# Side-chain swaps in a minibinder for a phage tail terminator protein

Target, a phage tail terminator protein from Neisseriaceae: MSLAMHDNMLAVYPHILERLRGVQGVKAVKEIGELAELVSQLREKRKTAPLDGAVYVVFGGAEIAGEAGKSRQIKQTLYFTFVLCRTYVSGNRSTLYDTGAVLTAIQSAFQGWDAGKDVAAGTFRRTASPPIEYNDGFAFYPIAFAVDVVTVNPV

Starting binder, 91 residues: SDAEEQAYVTLFKLIGTYAYYMNRLRAEGYYERSGNKELYDKYAKKMDDAFEEFKKLAKDVTDLEEISKIAQEQIKTQDDIFDAYVEELAQ

The two are predicted to dock like this:
């Protein structure tokens, strides 16, 4: 019996989405794997979908971290960035403080989290994040993680 | 609204930025294992230069479809540079 990650390096991905949905202060979890599809979705939902409290999940790629079993086993490090969108009013310090609570909750949910040996070869760890970005009325807070997985070539 | 649309324009600018940061992290990982400073410096510079061009192209863009195209091109460019780095390292 093989582990799910042996056949799919992104087997952990549905577990990431589910875990984010359970974080206090995260009101929606969205995927942005295809930019053209995202543009279409945003325009359709612009009138009805709030941005505040949404987390956008960006898969940042993989890195080969090692090999074993005569190169049948390939260990890779996956990179994910979670982008929290919040309404922002310049000079409103309580909005930033409340945002800090949500970012801390995301960090607490993921740092050191073991998603299960079926889908990950270790725990999540915090990595360097891009800078915070502000726009008229909104702010984007990236928080990034890495996790290792192992794939196995079939015999 | 205009404010919501501009928030999404900013999100696409961030996506293009993330492509750069993530590929620099990937390249650093390969450098740590290979020790090949010359190749790493060459391709890190290519990534940096492409990112500076992306920042110039994206700076004043307010059109959602225009920024999504610019971000897609940046993602491809950064991925191609990284792939070229790994390919040349394998030689």

The target site combines a helical patch (L35, L38, V39, L42), strands bearing Y56, E63, Y79, T81, F138 and F140, and a loop containing P130. The binder initially meets it mainly through helix 1.

All structures and binding outcomes here are computer predictions, not measurements. Each variant is made from and compared with the incumbent, the best design so far, and its swaps carry forward only if it ranks higher.

## 1. Positions 15 and 29

Q: How do I to W at position 15 and G to H at position 29 fare?

A: The variant ranks lower. Binder I15 rests against target I32 and L35, while G29 only grazes target E63. Tryptophan may be too bulky here, but the variant has no reliable placement to confirm that.

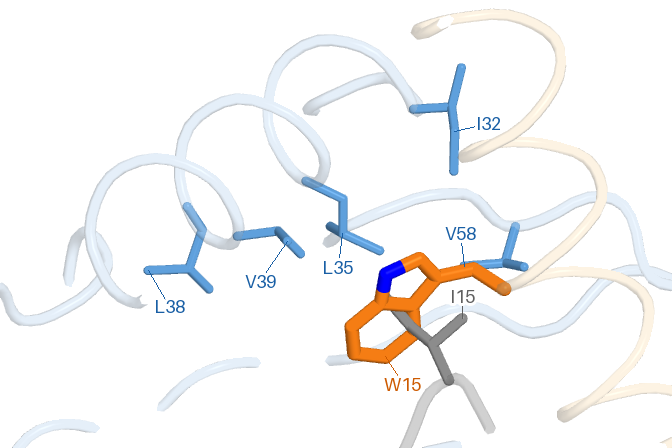
I to W at position 15 near target I32 and L35, with the old side chain gray, the new orange and target residues blue. In every panel, a dashed line is a polar contact in that particular model; the text goes by what most predictions agree on, which may be fewer bonds.

## 2. Positions 7 and 11

Q: What follows from A to S at position 7 and L to V at position 11?

A: The pair scores below the incumbent. Binder A7 touches target F138 and F140, and L11 meets target Y56 and F140. Added polarity or shorter reach could loosen this nonpolar packing.

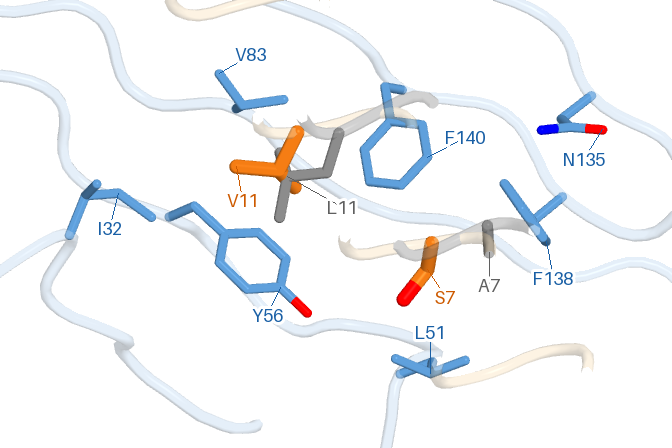
A to S at position 7 and L to V at position 11, with target Y56, F138 and F140.

## 3. Positions 7 and 26

Q: What about A to M at position 7 with R to L at position 26?

A: This ranks lower. Methionine may crowd target F138 and F140, and leucine's side chain cannot reproduce binder R26's hydrogen bond to the target A62 backbone.

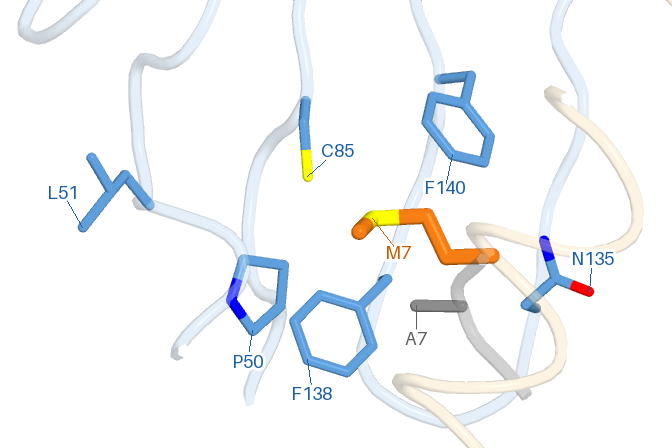
A to M at position 7, with target F138 and F140.

## 4. Positions 8 and 14

Q: How do Y to L at position 8 and L to Y at position 14 compare?

A: They score about level, so the incumbent stays. Binder Y8 lies against target L42 and L51, and L14 against target E133 and F140. Both replacements retain hydrophobic bulk, which may suffice, though their contacts are uncertain.

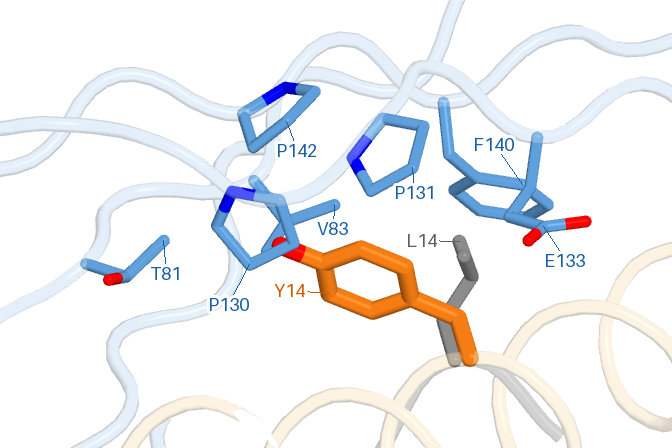
L to Y at position 14, with target E133 and F140.

## 5. Positions 1 and 5

Q: What happens with S to Q at position 1 and E to Y at position 5?

A: The design ranks lower. Binder S1, in the terminal loop, has no stable partner, but E5 forms a salt bridge with target R46. Losing that charge is a plausible cost.

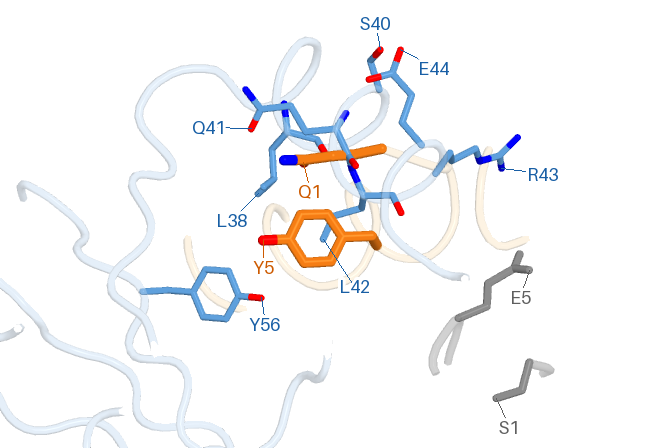
E to Y at position 5 and S to Q at position 1, overlaid on the earlier pose near target L42 and R43.

## 6. Positions 21 and 72

Q: How does Y to F at position 21 do with Q to F at position 72, in helix 3?

A: It roughly ties and is not kept. Binder Y21 covers target P130 and P131, whereas F21 covers target A128, S129 and P130, suggesting the hydroxyl is dispensable. Target L35 loses contact with binder positions 72 and 75 but gains binder Y8 and L11.

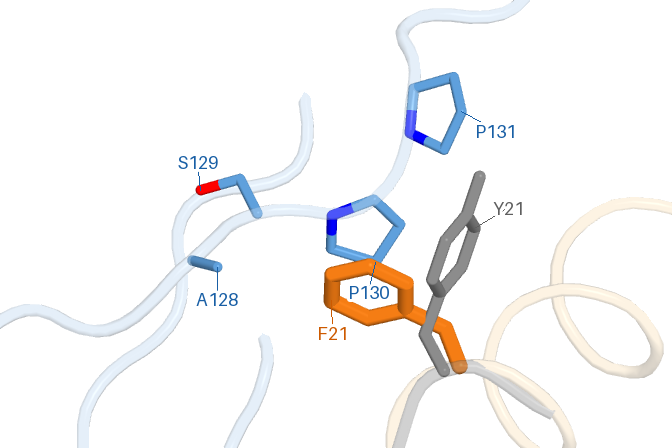
Y to F at position 21, with target A128 through P131.

## 7. Positions 4 and 7

Q: What comes of E to K at position 4 and A to T at position 7?

A: The result scores below the incumbent. Binder E4 only brushes target R46, though lysine could be repelled there. Threonine, like serine and methionine, may be too large beside target F138 and F140, but no variant changes A7 alone.

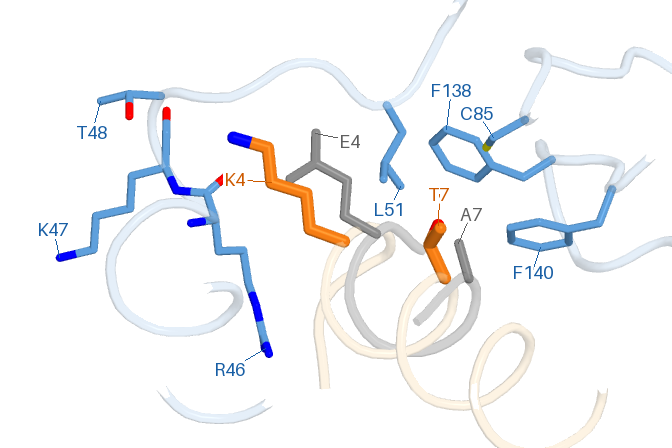
A to T at position 7 and E to K at position 4, overlaid on the earlier pose near target R46 and F138.

## 8. Positions 3 and 77

Q: What about A to R at position 3 with T to I at position 77, in helix 3?

A: This ranks higher and becomes the incumbent. Binder A3 hardly reaches target F138, while R3 lies against it, plausibly because a long side chain can cover the ring. Position 77 has no lasting target contact before or after, although it could still contribute.

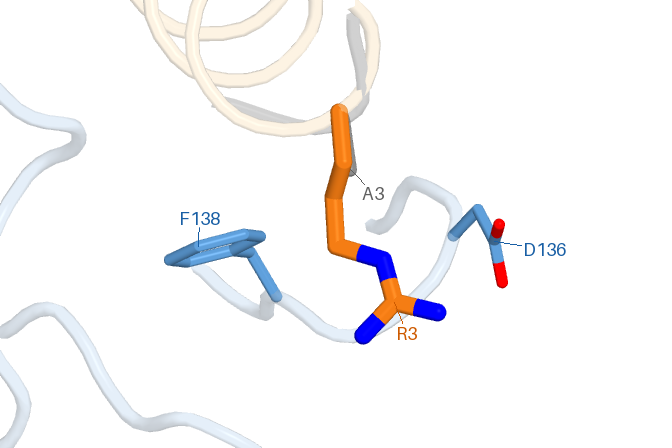
A to R at position 3, with target D136 and F138.

## 9. Positions 18 and 30

Q: How do Y to N at position 18 and Y to R at position 30 fare?

A: They rank far lower. Binder Y18 hydrogen-bonds to the target backbone at V58 and G60, and Y30 leans on target E63. Both rings are removed, and without a dependable model of the variant, the cause is unclear.

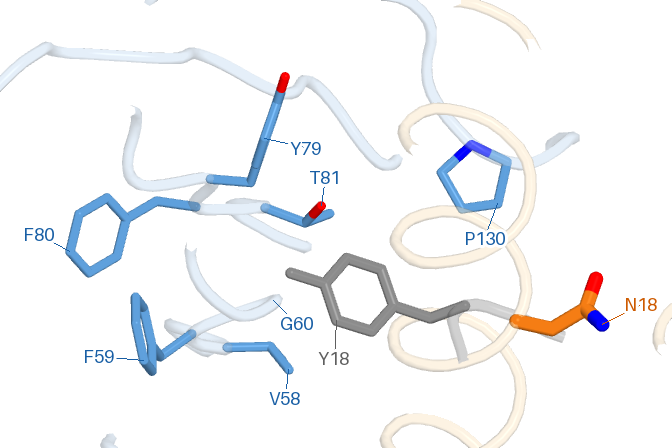
Y to N at position 18, overlaid on the earlier pose near target V58, G60 and T81.

## 10. Positions 14 and 25

Q: What follows from L to K at position 14 and L to I at position 25?

A: The variant scores far below the incumbent. Binder L14 sits among target V83, E133 and F140, where burying a charge could be costly despite the glutamate. Isoleucine's branching might also disturb binder L25's fit against target Y79.

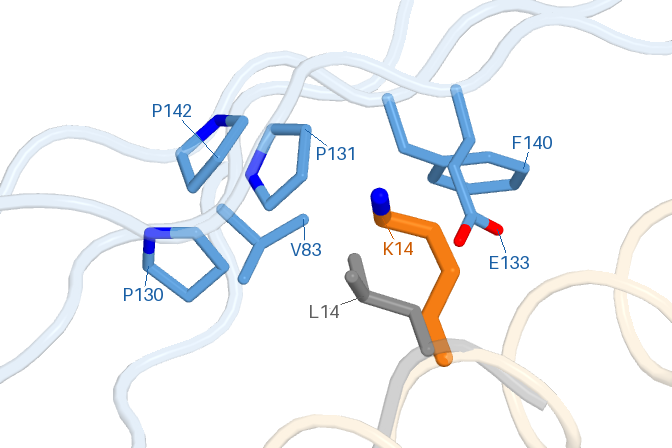
L to K at position 14, with target V83, E133 and F140.

## 11. Positions 18 and 68

Q: How does Y to F at position 18 do with S to G at position 68?

A: It ranks lower. Phenylalanine lacks a polar group to bond with the target backbone at V58 and G60. Binder S68 only skims target V39, but glycine could destabilize helix 3.

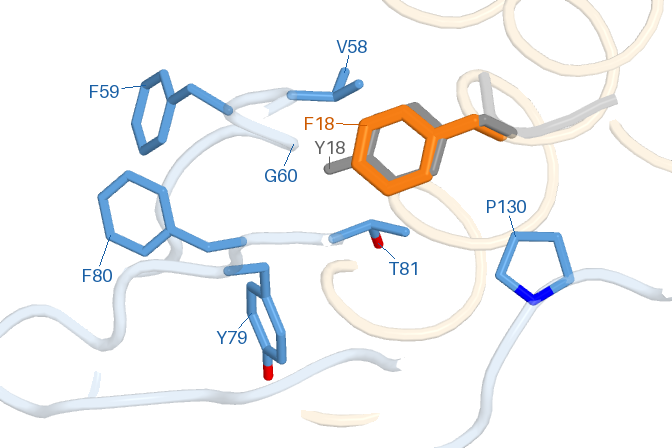
Y to F at position 18, with target V58, G60 and T81.

## 12. Positions 8 and 22

Q: What happens with Y to V at position 8 and M to I at position 22?

A: The design falls far below the incumbent. Binder Y8 spans target L42 and T48 through P50, while M22 reaches target G60 and Y79. Both replacements are shorter and beta-branched, possibly harming packing and helix stability.

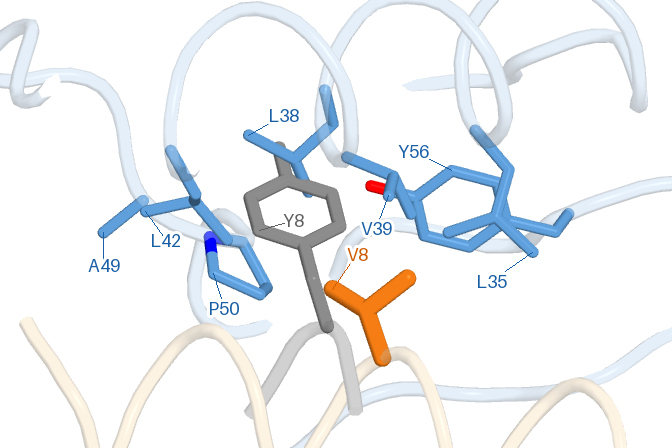
Y to V at position 8, with target L42, A49 and P50.

## 13. Positions 6 and 72

Q: What comes of Q to E at position 6 and Q to L at position 72?

A: The pair ranks far lower. Binder Q6 and Q72 make only glancing contact with target N135 and L35, respectively, so the contacts do not explain the drop.

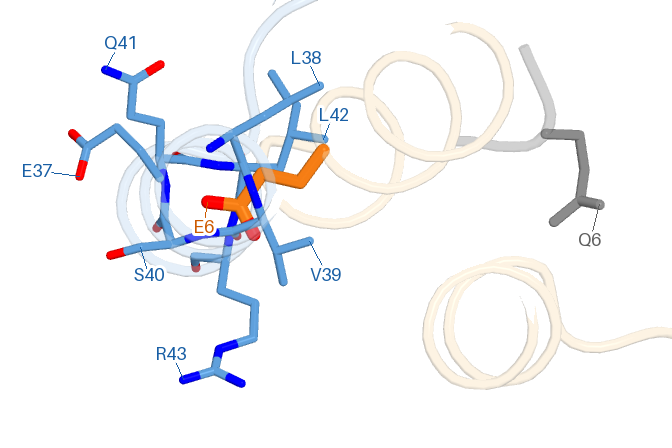
Q to E at position 6, overlaid on the earlier pose with target E37 through R43.

## 14. Positions 3 and 22

Q: How do R to H at position 3 and M to E at position 22 compare?

A: They score below the incumbent. Histidine may not reach target F138 as arginine does, and glutamate's charge may suit target G60 and Y79 less than nonpolar methionine.

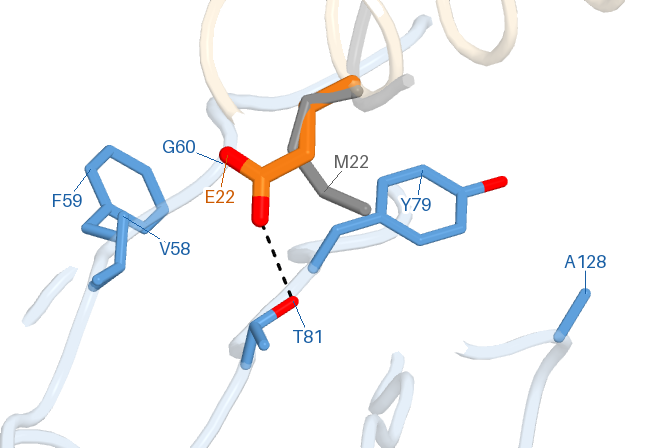
M to E at position 22, with target G60 and Y79.

## 15. Positions 14 and 33

Q: What about L to M at position 14 with R to M at position 33?

A: This ranks far lower. Methionine cannot replace binder R33's salt bridge to target E63 or its hydrogen bond to the target I64 backbone. That seems the likelier cause, though altered packing at position 14 may contribute.

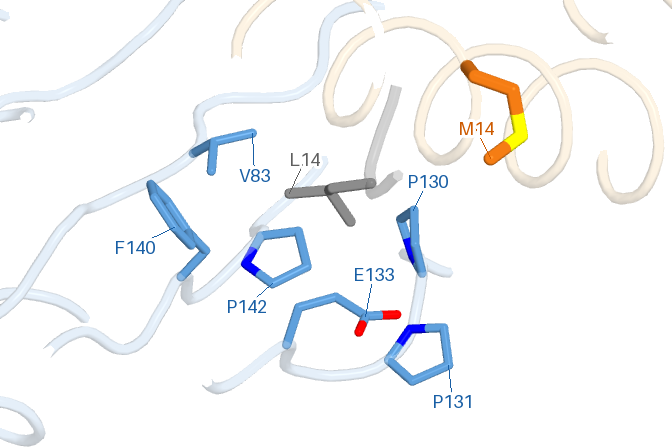
L to M at position 14, overlaid on the earlier pose near target V83 and F140.

## 16. Positions 18 and 90

Q: How does Y to N at position 18 do with A to S at position 90, in helix 3?

A: It scores far above the incumbent and replaces it. Binder N18 trades tyrosine's bonds to the target backbone for a hydrogen bond to target T81. Binder L11, L14 and Y21 gain contacts with target V83, P142 and S129, respectively, suggesting that a smaller residue lets helix 1 settle better.

Position 90 has no steady partner in either design, though its effect is not isolated. Variant 9 also carries N18, which points to its Y30 replacement as the likely problem there.

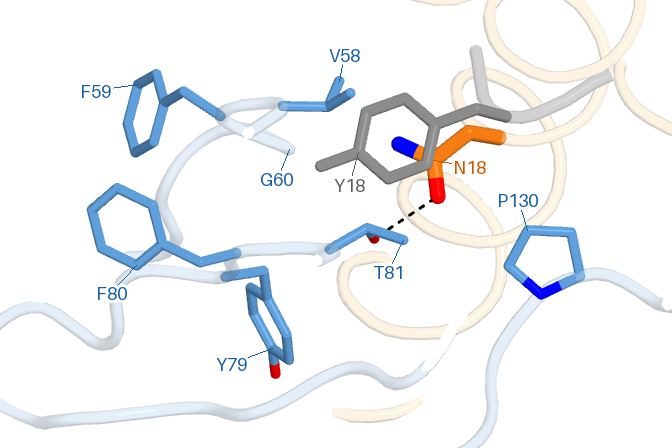
Y to N at position 18, with target T81 and P130.

## 17. Positions 6 and 26

Q: What follows from Q to Y at position 6 and R to N at position 26?

A: The variant ranks lower. Binder Y6 adds packing and a backbone hydrogen bond with target N135, which Q6 scarcely touches. Binder N26 still meets target E63 and Y79 but loses target G61 and the A62 hydrogen bond, which may outweigh that gain.

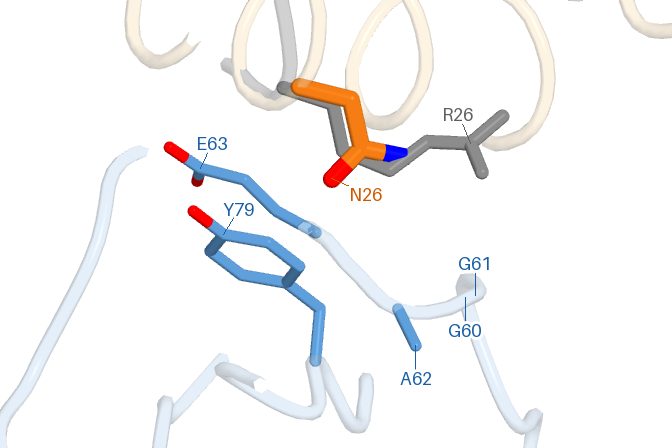
R to N at position 26, with target A62, E63 and Y79.

## What this target wants

The best design overall: SDREEQAYVTLFKLIGTNAYYMNRLRAEGYYERSGNKELYDKYAKKMDDAFEEFKKLAKDVTDLEEISKIAQEQIKIQDDIFDAYVEELSQ

It carries R3, N18, I77 and S90, ranks far above the start, and has a confidently predicted interface.

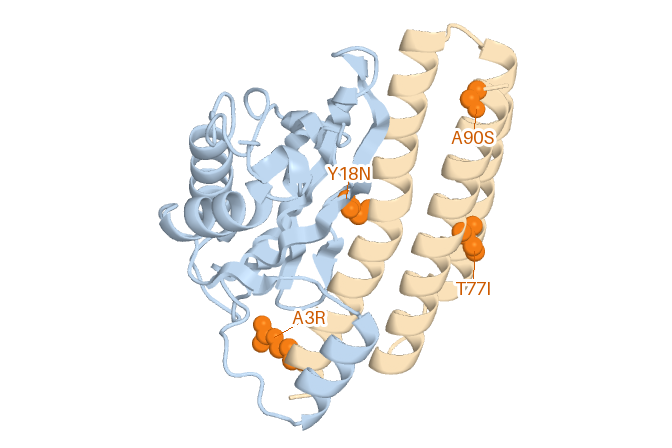
The final complex, with the target pale blue, the binder pale orange and side chains that differ from the start as orange spheres.

The predictions favor an interface carried by helix 1, although paired swaps make each position's preference an inference. Its core is nonpolar: small A7 against target F138 and F140, with larger side chains at binder positions 8, 11, 12, 14 and 15 covering the target's helical patch and strands. Farther along, a ring at 21 meets target P130, and binder M22 and L25 meet target Y79.

Around that core, the predictions favor a long side chain at 3 reaching target F138, an acid at 5 near target R43 or R46, and a compact hydrogen-bonding residue at 18 facing target T81. Binder R26, Y30 and R33 hold target A62 through I64 through hydrogen bonds to its backbone and a salt bridge.

They disfavor variants that enlarge positions 7 or 15, put charge at 14 or 22, place valine at 8 or 11, or give up R26, Y30 or R33.